# Engineering an antibody Fv against a DUF4920 domain-containing protein

The target is a DUF4920 domain-containing protein from Hymenobacteraceae: MKKHLLPAAVALTLIVGSCTKNAETPQAIAQAPTEKVATYGDTITAEGAITAEKLPSLLASQDSAKAKVATNVLEVCQAKGCWMKVAVEGQEPMRVTFKNYGFFMPKDIVGKEVVFEGVALKDTISVEDQRHFAEDAGKSKEEIAAITKPKPSITFVASGVQVKEGEAKDN

The starting binder is an antibody Fv: VH: EVQLVQSGAEVKKPGESLKISCKGSGYGFRGPYIGWVRQMPGKGLEWMGIIDMAYSSARYSPSFQGQVTISADKSITTAYLQWSSLKASDTAMYYCARDRSEIYIDYWGQGTLVTVSS VL: DIVMTQTPLSSPVTLGQPASISCRSSQSLERSEGYNMLSWLQQRPGQPPRLLIYDASNRLSGVPDRFSGSGAGTDFTLKISRVEAEDVGVYYCMQTLEFPWTFGGGTKVEIK

This is the structural model for those sequences.
């Protein structure tokens, strides 16, 4: 049996030729979307996303797990957008990177809601890095010297990301 | 404390296979990538490819596509560079390298010298 | 692929005198907002490469302040204000704007 239902895509405004001419708009005009998402990497959906503080339970018996996470962006790499840090309720922020360096985040997304899908990984923060962070935080020499063991953490490599942009705009 | 430790030097004949390794240890950021760089005797540096450790998927520079295989064993934080049939022109120093953050590649292995001669 | 061209190929320098190394890219390395995806590496004899400078001008912690980077877009310069014996080696620029990442051909700094 062949597929029988193919909704004709009435495309939301095509931006092709934005500077050359905008006379044809397929103003086949869905009512303007109430929320626009920007998609990076693989196409994903928001359904079934979990919050980031649930990731440790997925990793309780394994070193990596597939997951879909919804949270907020706290920080983005200002050089290239090659990583972001995202909120984890009640915990330190989680570092997110992107599959194969195949795509990056825009730098202006701090504070926005994000959904991403990929692989969560057990990670380890080295003694060197922990001491560096403690120095930056103004800890005493005694506190820094007490850091002698690697610290477990969780990182994430996303294959697809949606960033909630707010209301859609045509330009 | 962050270290990339490579397997030892190799002396091989043309037509033999070879797999060399790069093991990461002692760092706080698990950047998802380990890359391989070739330096032919007396020559400069050239990227061969990178592997995403989370997905075990590699990207190759065009001149190395189909010439080598880059693979990983995430459970031991190790990347591999492999030839199915070595040529004399594969004689070179091979470095692994890793991005800690911000795409500036600040961790380098000590190198693995591969010598291929009849 | 982005082509990186370094000059000179060799820079023999009297101890204590400056050295200057040029790197030109076949296209702009500016990602956005003044960030340039250009790094400078040092390779001392018999050693692996070592990162000195990233983002064209940012010196990595622990790198002596006699090393400085400048430039933007397609033209970049590494300067060593007073060459010391330990600075002997080959210096490479490297772009990380787009894969495959590419290096310049290298500049050998040596004491004459």
């Amino acid at each position: 049996m062949k597929k029988h239902l193919l909704p004709a895509a009435v495309a939301l405004t095509l931006i092709v030729g934005s500077c050359t001419k905008n006379a044809e708009t397929p103003q086949a005009i869905a009512q303007a979307p109430t929320e626009k998402v920007a998609t990076y990497g693989d196409t994903i959906t928001a359904e079934g996303a979990i919050t980031a503080e649930k990731l440790p339970s997925l990793l309780a018996s394994q070193d990596s797990a597939k997951a879909k996470v919804a949270t907020n962006v706290l920080e983005v790499c200002q050089a290239k957008g090659c990583w972001m840090k995202v909120a984890v309720e009640g915990q330190e922020p989680m570092r997110v990177t992107f599959k194969n360096y195949g795509f990056f985040m825009p730098k202006d997304i701090v504070g926005k809601e994000v959904v991403f899908e990929g692989v969560a990984l057990k990670d380890t923060i080295s003694v060197e890095d922990q001491r560096h962070f403690a120095e930056d935080a103004g800890k005493s020499k005694e506190e820094i010297a007490a850091i002698t063991k690697p610290k477990p953490s969780i990182t994430f490599v996303a294959s697809g990301v949606q960033v909630k942009e707010g209301e859609a705009k045509d330009n | 404390e962050v270290q990339l430790v490579q397997s030892g030097a190799e002396v091989k004949k043309p037509g033999e296979s070879l797999k060399i390794s790069c093991k990461g240890s002692g760092y706080g950021f698990r950047g998802p990538y380990i890359g391989w760089v070739r330096q032919m005797p007396g020559k400069g540096l050239e990227w061969m490819g990178i592997i995403d450790m989370a997905y075990s998927s590699a990207r190759y520079s065009p001149s190395f596509q189909g010439q080598v295989t880059i693979s990983a064993d995430k459970s031991i934080t190790t990347a591999y560079l492999q030839w199915s049939s070595l040529k004399a022109s594969d004689t070179a120093m091979y470095y692994c390298a890793r991005d800690r953050s911000e795409i500036y590649i600040d961790y380098w292995g000590q190198g693995t010298l591969v010598t291929v001669s009849s | 692929d982005i082509v990186m061209t370094q000059t000179p190929l060799s820079s023999p320098v009297t101890l204590g005198q400056p050295a200057s190394i040029s790197c030109r890219s076949s296209q702009s390395l500016e990602r956005s907002e003044g960030y340039n995806m250009l790094s400078w590496l040092q390779q001392r004899p018999g050693q692996p490469p070592r990162l000195l400078i990233y983002d064209a001008s940012n010196r990595l912690s622990g790198v002596p302040d006699r090393f400085s980077g400048s430039g933007a877009g397609t033209d970049f310069t590494l300067k060593i204000s007073r060459v010391e014996a330990e600075d002997v080696g080959v210096y490479y620029c490297m772009q990380t704007l787009e894969f495959p990442w590419t290096f310049g051909g290298g500049t050998k700094v040596e004491i004459k």

Binder residues are marked HC (heavy chain) or LC (light chain), and unmarked residues belong to the target. Numbering runs sequentially along each chain and follows no antibody scheme. All structures and binding effects described here are predicted by computation, and none has been measured.

The site combines strands bearing Arg95, Val119, Leu121, Asp123 and Val157, loops around Lys80 and Asn100, and an acidic helical stretch that includes Asp129. In the starting design, HC Tyr55 lies against Val119 and Val157, while HC Asp52, HC Ser57 and HC Arg59 hydrogen-bond to Asn100. Both chains contact Tyr101, HC Arg100 forms a salt bridge with Asp129, and the light chain covers Gln78 to Lys80.

Each round is compared with the parent sequence, meaning the best design up to that point.

## Round 1: HC Y27R

Once HC Y27R is made, the binder is predicted to grip the target more loosely than the parent sequence does. HC Tyr27, in CDR-H1, only grazes Thr124 and Ser126, and the arginine variant cannot be placed reliably. Such light contacts do not explain the loss, although the aromatic ring may help support its own loop.

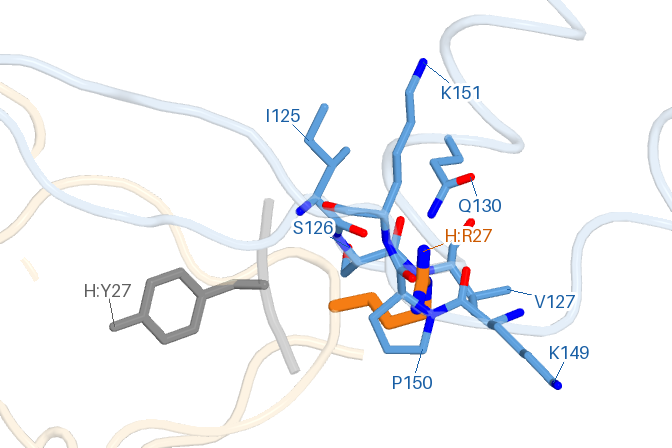
HC Y27R overlaid on the parent pose near Ser126 and Pro150, with the old side chain gray, the new one orange and target residues blue. Only one of the repeated predictions is pictured each time, with dashes for its possible hydrogen bonds; a bond that most other predictions lack is treated as absent in the text.

## Round 2: HC Y55P and HC S57G

HC Y55P with HC S57G is likely to be highly detrimental to binding, relative to the parent sequence. In CDR-H2, HC Tyr55 rests against Lys99, Val119, Val157 and Ser159 and hydrogen-bonds to the backbone of the last two. HC Ser57 bonds to Asn100. The variant has no dependable pose, but proline and glycine lack the aromatic ring and hydroxyl groups of the old pair, and either could alter the loop's shape.

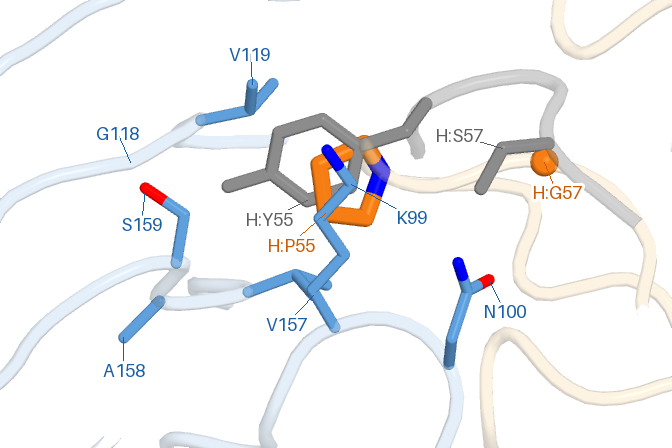
HC Y55P and HC S57G overlaid on the parent pose beside Lys99, Asn100, Val119 and Val157.

## Round 3: HC G28P and HC Y55Q

The predicted binding outcome for HC G28P with HC Y55Q, compared with the parent sequence, is a large loss. HC Gly28 sits at the edge of Asp123 and Thr124, where proline would restrict the CDR-H1 backbone. Glutamine can form hydrogen bonds but lacks the broad, flat face of HC Tyr55. The new contacts are uncertain, and either substitution could be responsible.

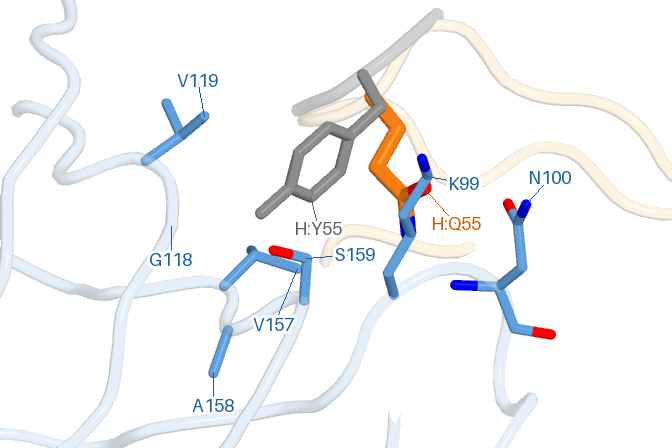
HC Y55Q overlaid on the parent pose among Lys99, Val119, Val157 and Ser159.

## Round 4: HC E102R and LC E33R

In terms of predicted binding, HC E102R with LC E33R makes the binder far inferior to the parent sequence. HC Glu102, in CDR-H3, leans on Trp83, and LC Glu33, in CDR-L1, brushes Lys107. No reliable pose emerges for the variant. Two charge reversals plausibly create repulsion at a site that already carries Lys80, Arg95 and Lys107.

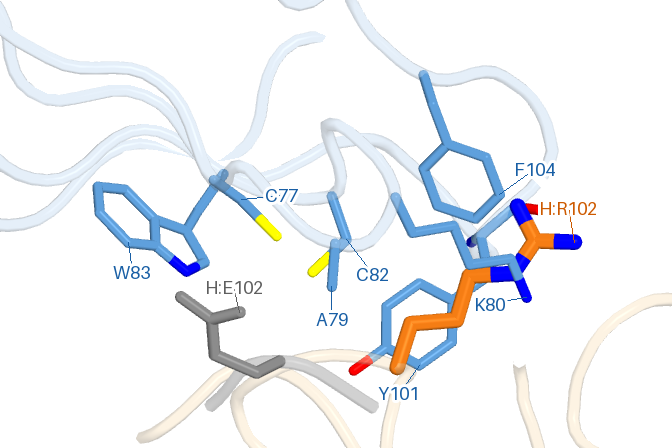
HC E102R overlaid on the parent pose near Lys80, Cys82 and Trp83.

## Round 5: HC Y55L and LC Y35S

Carrying HC Y55L and LC Y35S, the binder is expected to bind much worse than the parent sequence. Leucine is hydrophobic, but its side chain cannot reproduce the hydrogen bonds of HC Tyr55. Serine removes the ring that LC Tyr35 sets against Gln78 and Ala79. The variant's placement is uncertain, and the loss may arise at either patch or both.

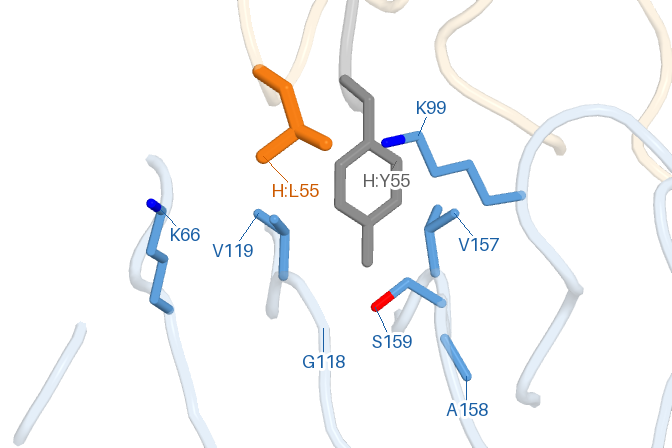
HC Y55L with Lys99, Val119, Val157 and Ser159.

## Round 6: HC P32Y and HC D52T

It would seem that HC P32Y with HC D52T leaves predicted affinity much lower. In the parent sequence, HC Pro32 contacts Val157, while HC Asp52 lies against Asn100 and bonds to its backbone. Tyrosine might crowd the first position and threonine might lose the bond at the second, but without a trustworthy pose both ideas remain conjecture.

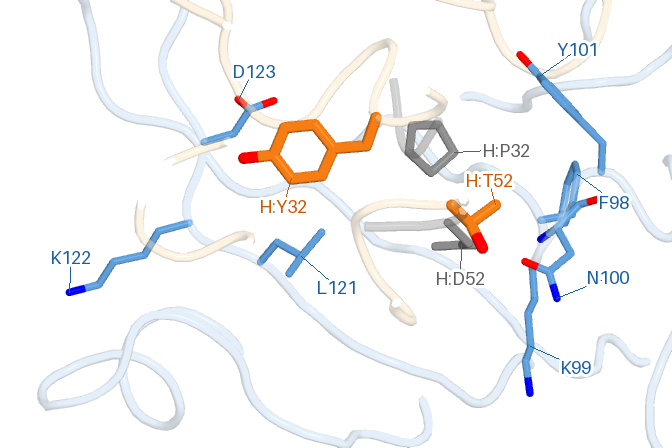
HC P32Y and HC D52T overlaid on the parent pose near Asn100, Tyr101 and Leu121.

## Round 7: HC G31N and HC S101G

Once HC G31N and HC S101G are made, the binder is predicted to hold the target more tightly than the parent sequence does. HC Gly31 has no steady contact, whereas asparagine just reaches Thr97 and Tyr101. In CDR-H3, HC Ser101 only skims Trp83 and Arg95, but glycine bonds to Arg95 through its backbone, perhaps because it lets the loop turn more freely.

Elsewhere, HC Ile103 meets Tyr101 and LC Ser32 bonds to the Ala79 backbone, while LC Met37 loses touch with Ala79. Neither substitution can be credited alone, and both enter the parent sequence.

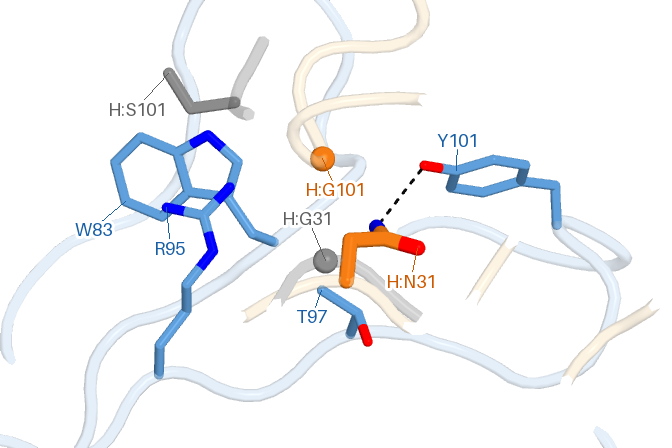
HC G31N and HC S101G with Trp83, Arg95, Thr97 and Tyr101.

## Round 8: HC F29D

HC F29D is predicted to be neutral for binding, relative to the parent sequence. The backbone hydrogen bond from HC Phe29 to Asp123 gives way to faint contact with Asp123 and Thr124. HC Pro32 leaves Val157, but LC Phe99 settles against Tyr101, which may compensate. The substitution is not kept.

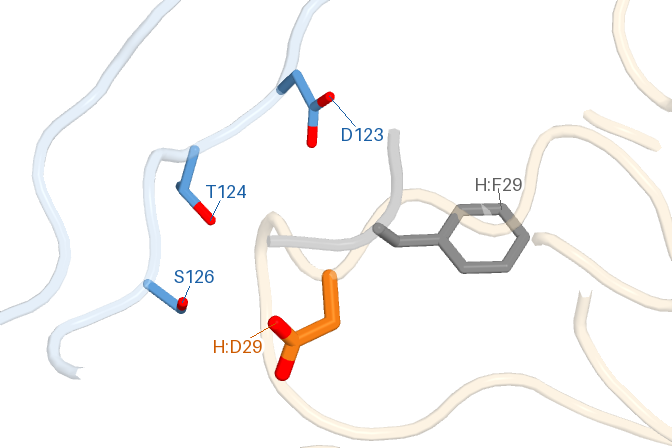
HC F29D beside Asp123, Thr124 and Ser126.

## Round 9: HC D52Y

For HC D52Y, the computed binding outcome against the parent sequence is a large loss. HC Asp52 bonds to the Asn100 backbone, and the variant finds no convincing pose. Because this substitution stands alone, the loss belongs to it. A reasonable inference is that tyrosine is too bulky for the space beside this target loop.

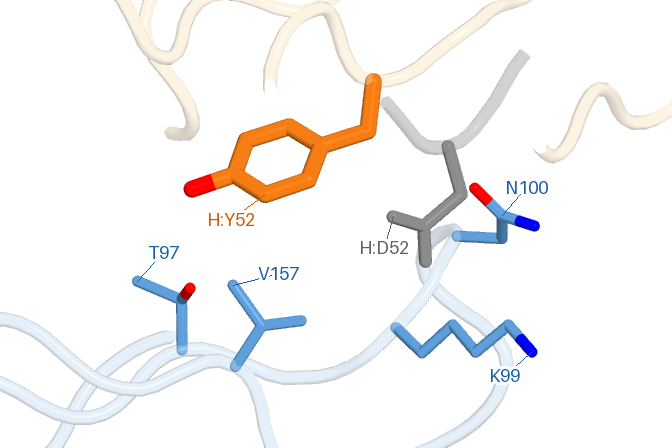
HC D52Y with Thr97, Lys99, Asn100 and Val157.

## Round 10: HC R30L and LC R31H

In modelled binding, HC R30L with LC R31H makes the binder superior to the parent sequence. HC Arg30 presses against the similarly charged Arg95, so leucine, which lightly touches Leu121, probably relieves repulsion. LC Arg31 contacts Lys80 and Phe104; histidine keeps the Lys80 contact and hydrogen-bonds to Lys107.

New hydrogen bonds involving backbone atoms link HC Val2 to Glu128, HC Gly28 to Asp123 and HC Arg59 to Tyr101. HC Pro32 loses contact with Val157, and HC Tyr55 loses its bond to Ser159. Both substitutions are carried forward, their separate contributions unknown.

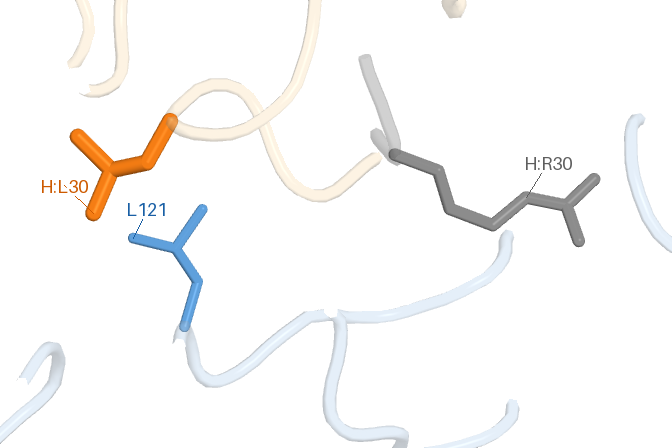
HC R30L beside Leu121, with the earlier binder overlaid on the new pose.

## Round 11: HC Y33D and HC E102D

Carrying HC Y33D and HC E102D, the binder is predicted to bind far worse than the parent sequence. HC Asp33 still touches Tyr101 but lacks the tyrosine's bond to the Phe98 backbone. HC Glu102 by now forms a salt bridge with Arg95, which the shorter aspartate loses. It instead contacts Cys82, bonds to Lys80 and His132, and lies near the negative charge of Asp136.

The pose shifts, costing HC Ser57 its bond to Asn100 and both HC Ile50 and HC Arg59 their contacts with Tyr101. Several new hydrogen bonds elsewhere apparently fail to make up the difference.

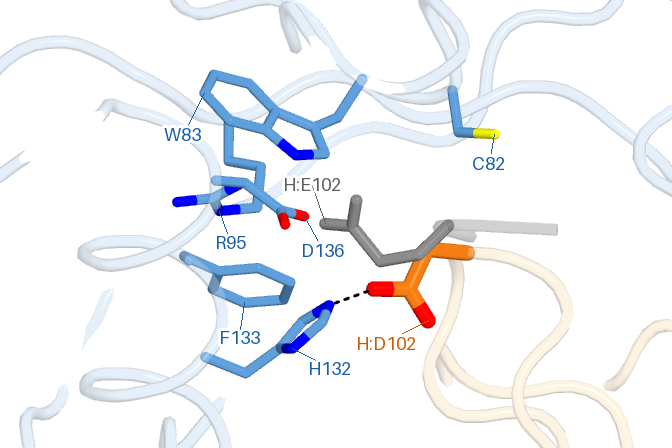
HC E102D among Cys82, Arg95, His132 and Asp136.

## Round 12: LC L97I

LC L97I appears to leave predicted affinity about where it was. This CDR-L3 position bonds to Lys80 through its backbone, which both leucine and isoleucine supply. The bonds from HC Val2 to Glu128 and from LC His31 to Lys107 disappear at little apparent cost. The parent sequence keeps leucine.

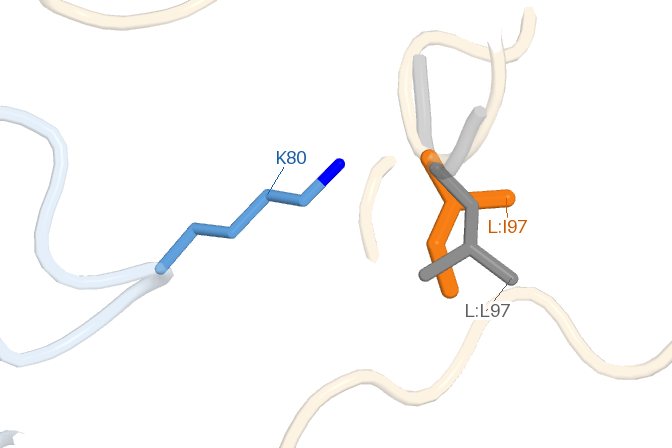
LC L97I beside Lys80.

## Round 13: HC P32S

Once HC P32S is made, the binder is expected to grip the target more tightly than the parent sequence does. Neither proline nor serine has a steady target contact at this stage, so the effect is presumably indirect. Removing the proline ring may let CDR-H1 and its neighbours settle differently.

HC Asn31 gains a hydrogen bond to Thr97, and HC Arg100 gains one to the Thr124 backbone. HC Val2 loses its bond to Glu128, and HC Ile103 gives up its Lys80 contact and a bond to Tyr101. The substitution joins the parent sequence.

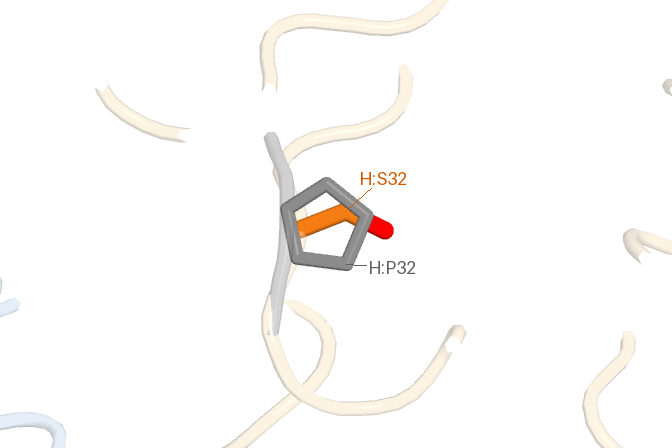
HC P32S, with no target residue close enough to be drawn.

## Round 14: HC N31Y and HC D52V

HC N31Y with HC D52V is likely to be neutral for binding, relative to the parent sequence. HC Asn31 bonds to Thr97 and Thr155 and touches Leu121, whereas tyrosine lies against Asp123 and Ile125 and bonds to Asp129. Valine replaces the HC Asp52 contacts with packing against Lys99 and Val157 and a bond from its own backbone to Asn100.

CDR-H1 gains further contacts, while HC Ser57 and HC Arg59 release Asn100, so gains and losses may cancel. Aspartate is thus replaceable at HC position 52, at least in this pairing. Neither substitution is kept.

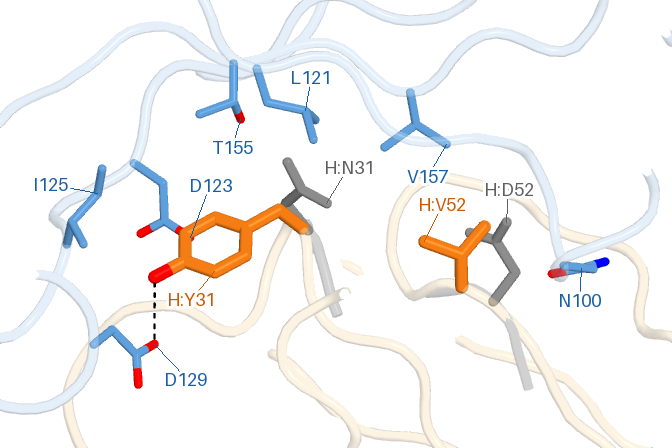
HC N31Y and HC D52V with Asn100, Asp123, Ile125, Asp129 and Val157.

## Round 15: HC R59H and HC R100F

The predicted binding outcome for HC R59H with HC R100F, set against the parent sequence, is a loss. HC Arg59 lies along Asn100 and bonds to its backbone, but the shorter histidine makes no lasting contact. HC Arg100 forms salt bridges with Asp123 and Asp129 and bonds to the Thr124 backbone. Phenylalanine keeps the backbone bond to Arg95 and rests against Asp129 and Phe133, but it cannot pair with a charge. Lost polar contacts at either position could explain the result, and the pair is set aside.

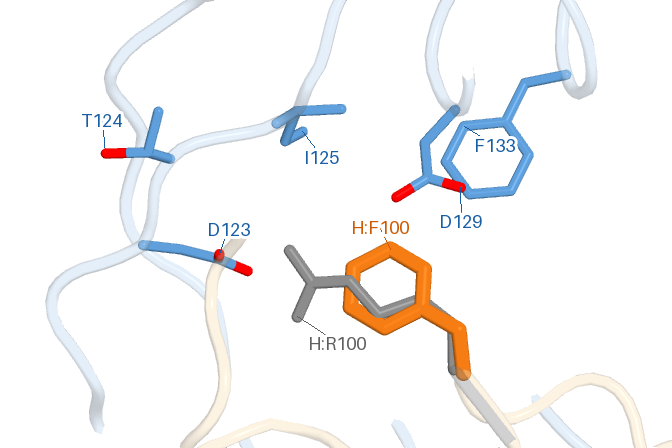
HC R100F with Asp123, Thr124, Asp129 and Phe133.

## The resulting design

The best design carries HC R30L, HC G31N, HC P32S, HC S101G and LC R31H. It is predicted to bind far better than the starting design, and its interface is modelled with confidence.

Final sequence: VH: EVQLVQSGAEVKKPGESLKISCKGSGYGFLNSYIGWVRQMPGKGLEWMGIIDMAYSSARYSPSFQGQVTISADKSITTAYLQWSSLKASDTAMYYCARDRGEIYIDYWGQGTLVTVSS VL: DIVMTQTPLSSPVTLGQPASISCRSSQSLEHSEGYNMLSWLQQRPGQPPRLLIYDASNRLSGVPDRFSGSGAGTDFTLKISRVEAEDVGVYYCMQTLEFPWTFGGGTKVEIK

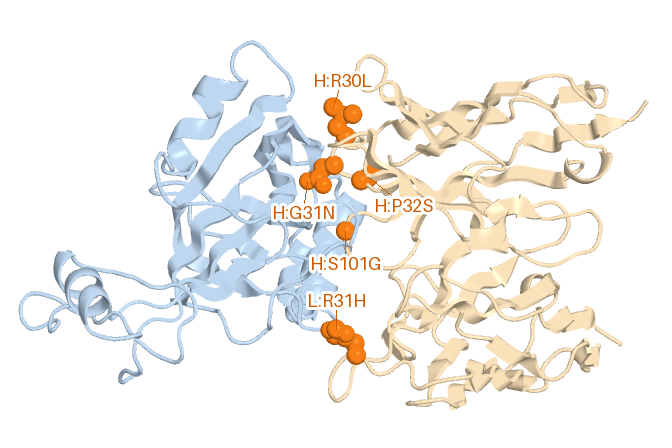
The final complex, with the target pale blue, the binder pale orange and side chains that differ from the start shown as orange spheres.

## What this target wants from a binder

The predictions favor aromatic side chains at the main packing sites: HC Tyr55 against Val119 and Val157, HC Tyr33 and LC Trp101 against Tyr101, and LC Tyr35 against Gln78 and Ala79. Every variant lacking one of these tyrosines fares much worse, although each also carries a second substitution.

Around Asn100, they favor hydrogen-bonding groups at HC Ser57 and HC Arg59 and a compact residue at HC position 52. Aspartate serves there, and valine is tolerated alongside HC N31Y. Small size is no guarantee, since threonine paired with HC P32Y does poorly.

Charge is best matched locally, with HC Arg100 facing Asp123 and Asp129 and HC Glu102 facing Arg95. The favored loops combine uncharged HC Leu30, polar HC Asn31 and LC His31, and small HC Ser32 and HC Gly101. Of these five, only the serine shows its benefit in isolation.

The changes to avoid are a bulky ring at HC position 52, arginine at HC position 27 and, judging from paired substitutions, removal of the interface tyrosines, disruption of the CDR-H3 salt bridges, or added positive charge near Lys80, Arg95 and Lys107.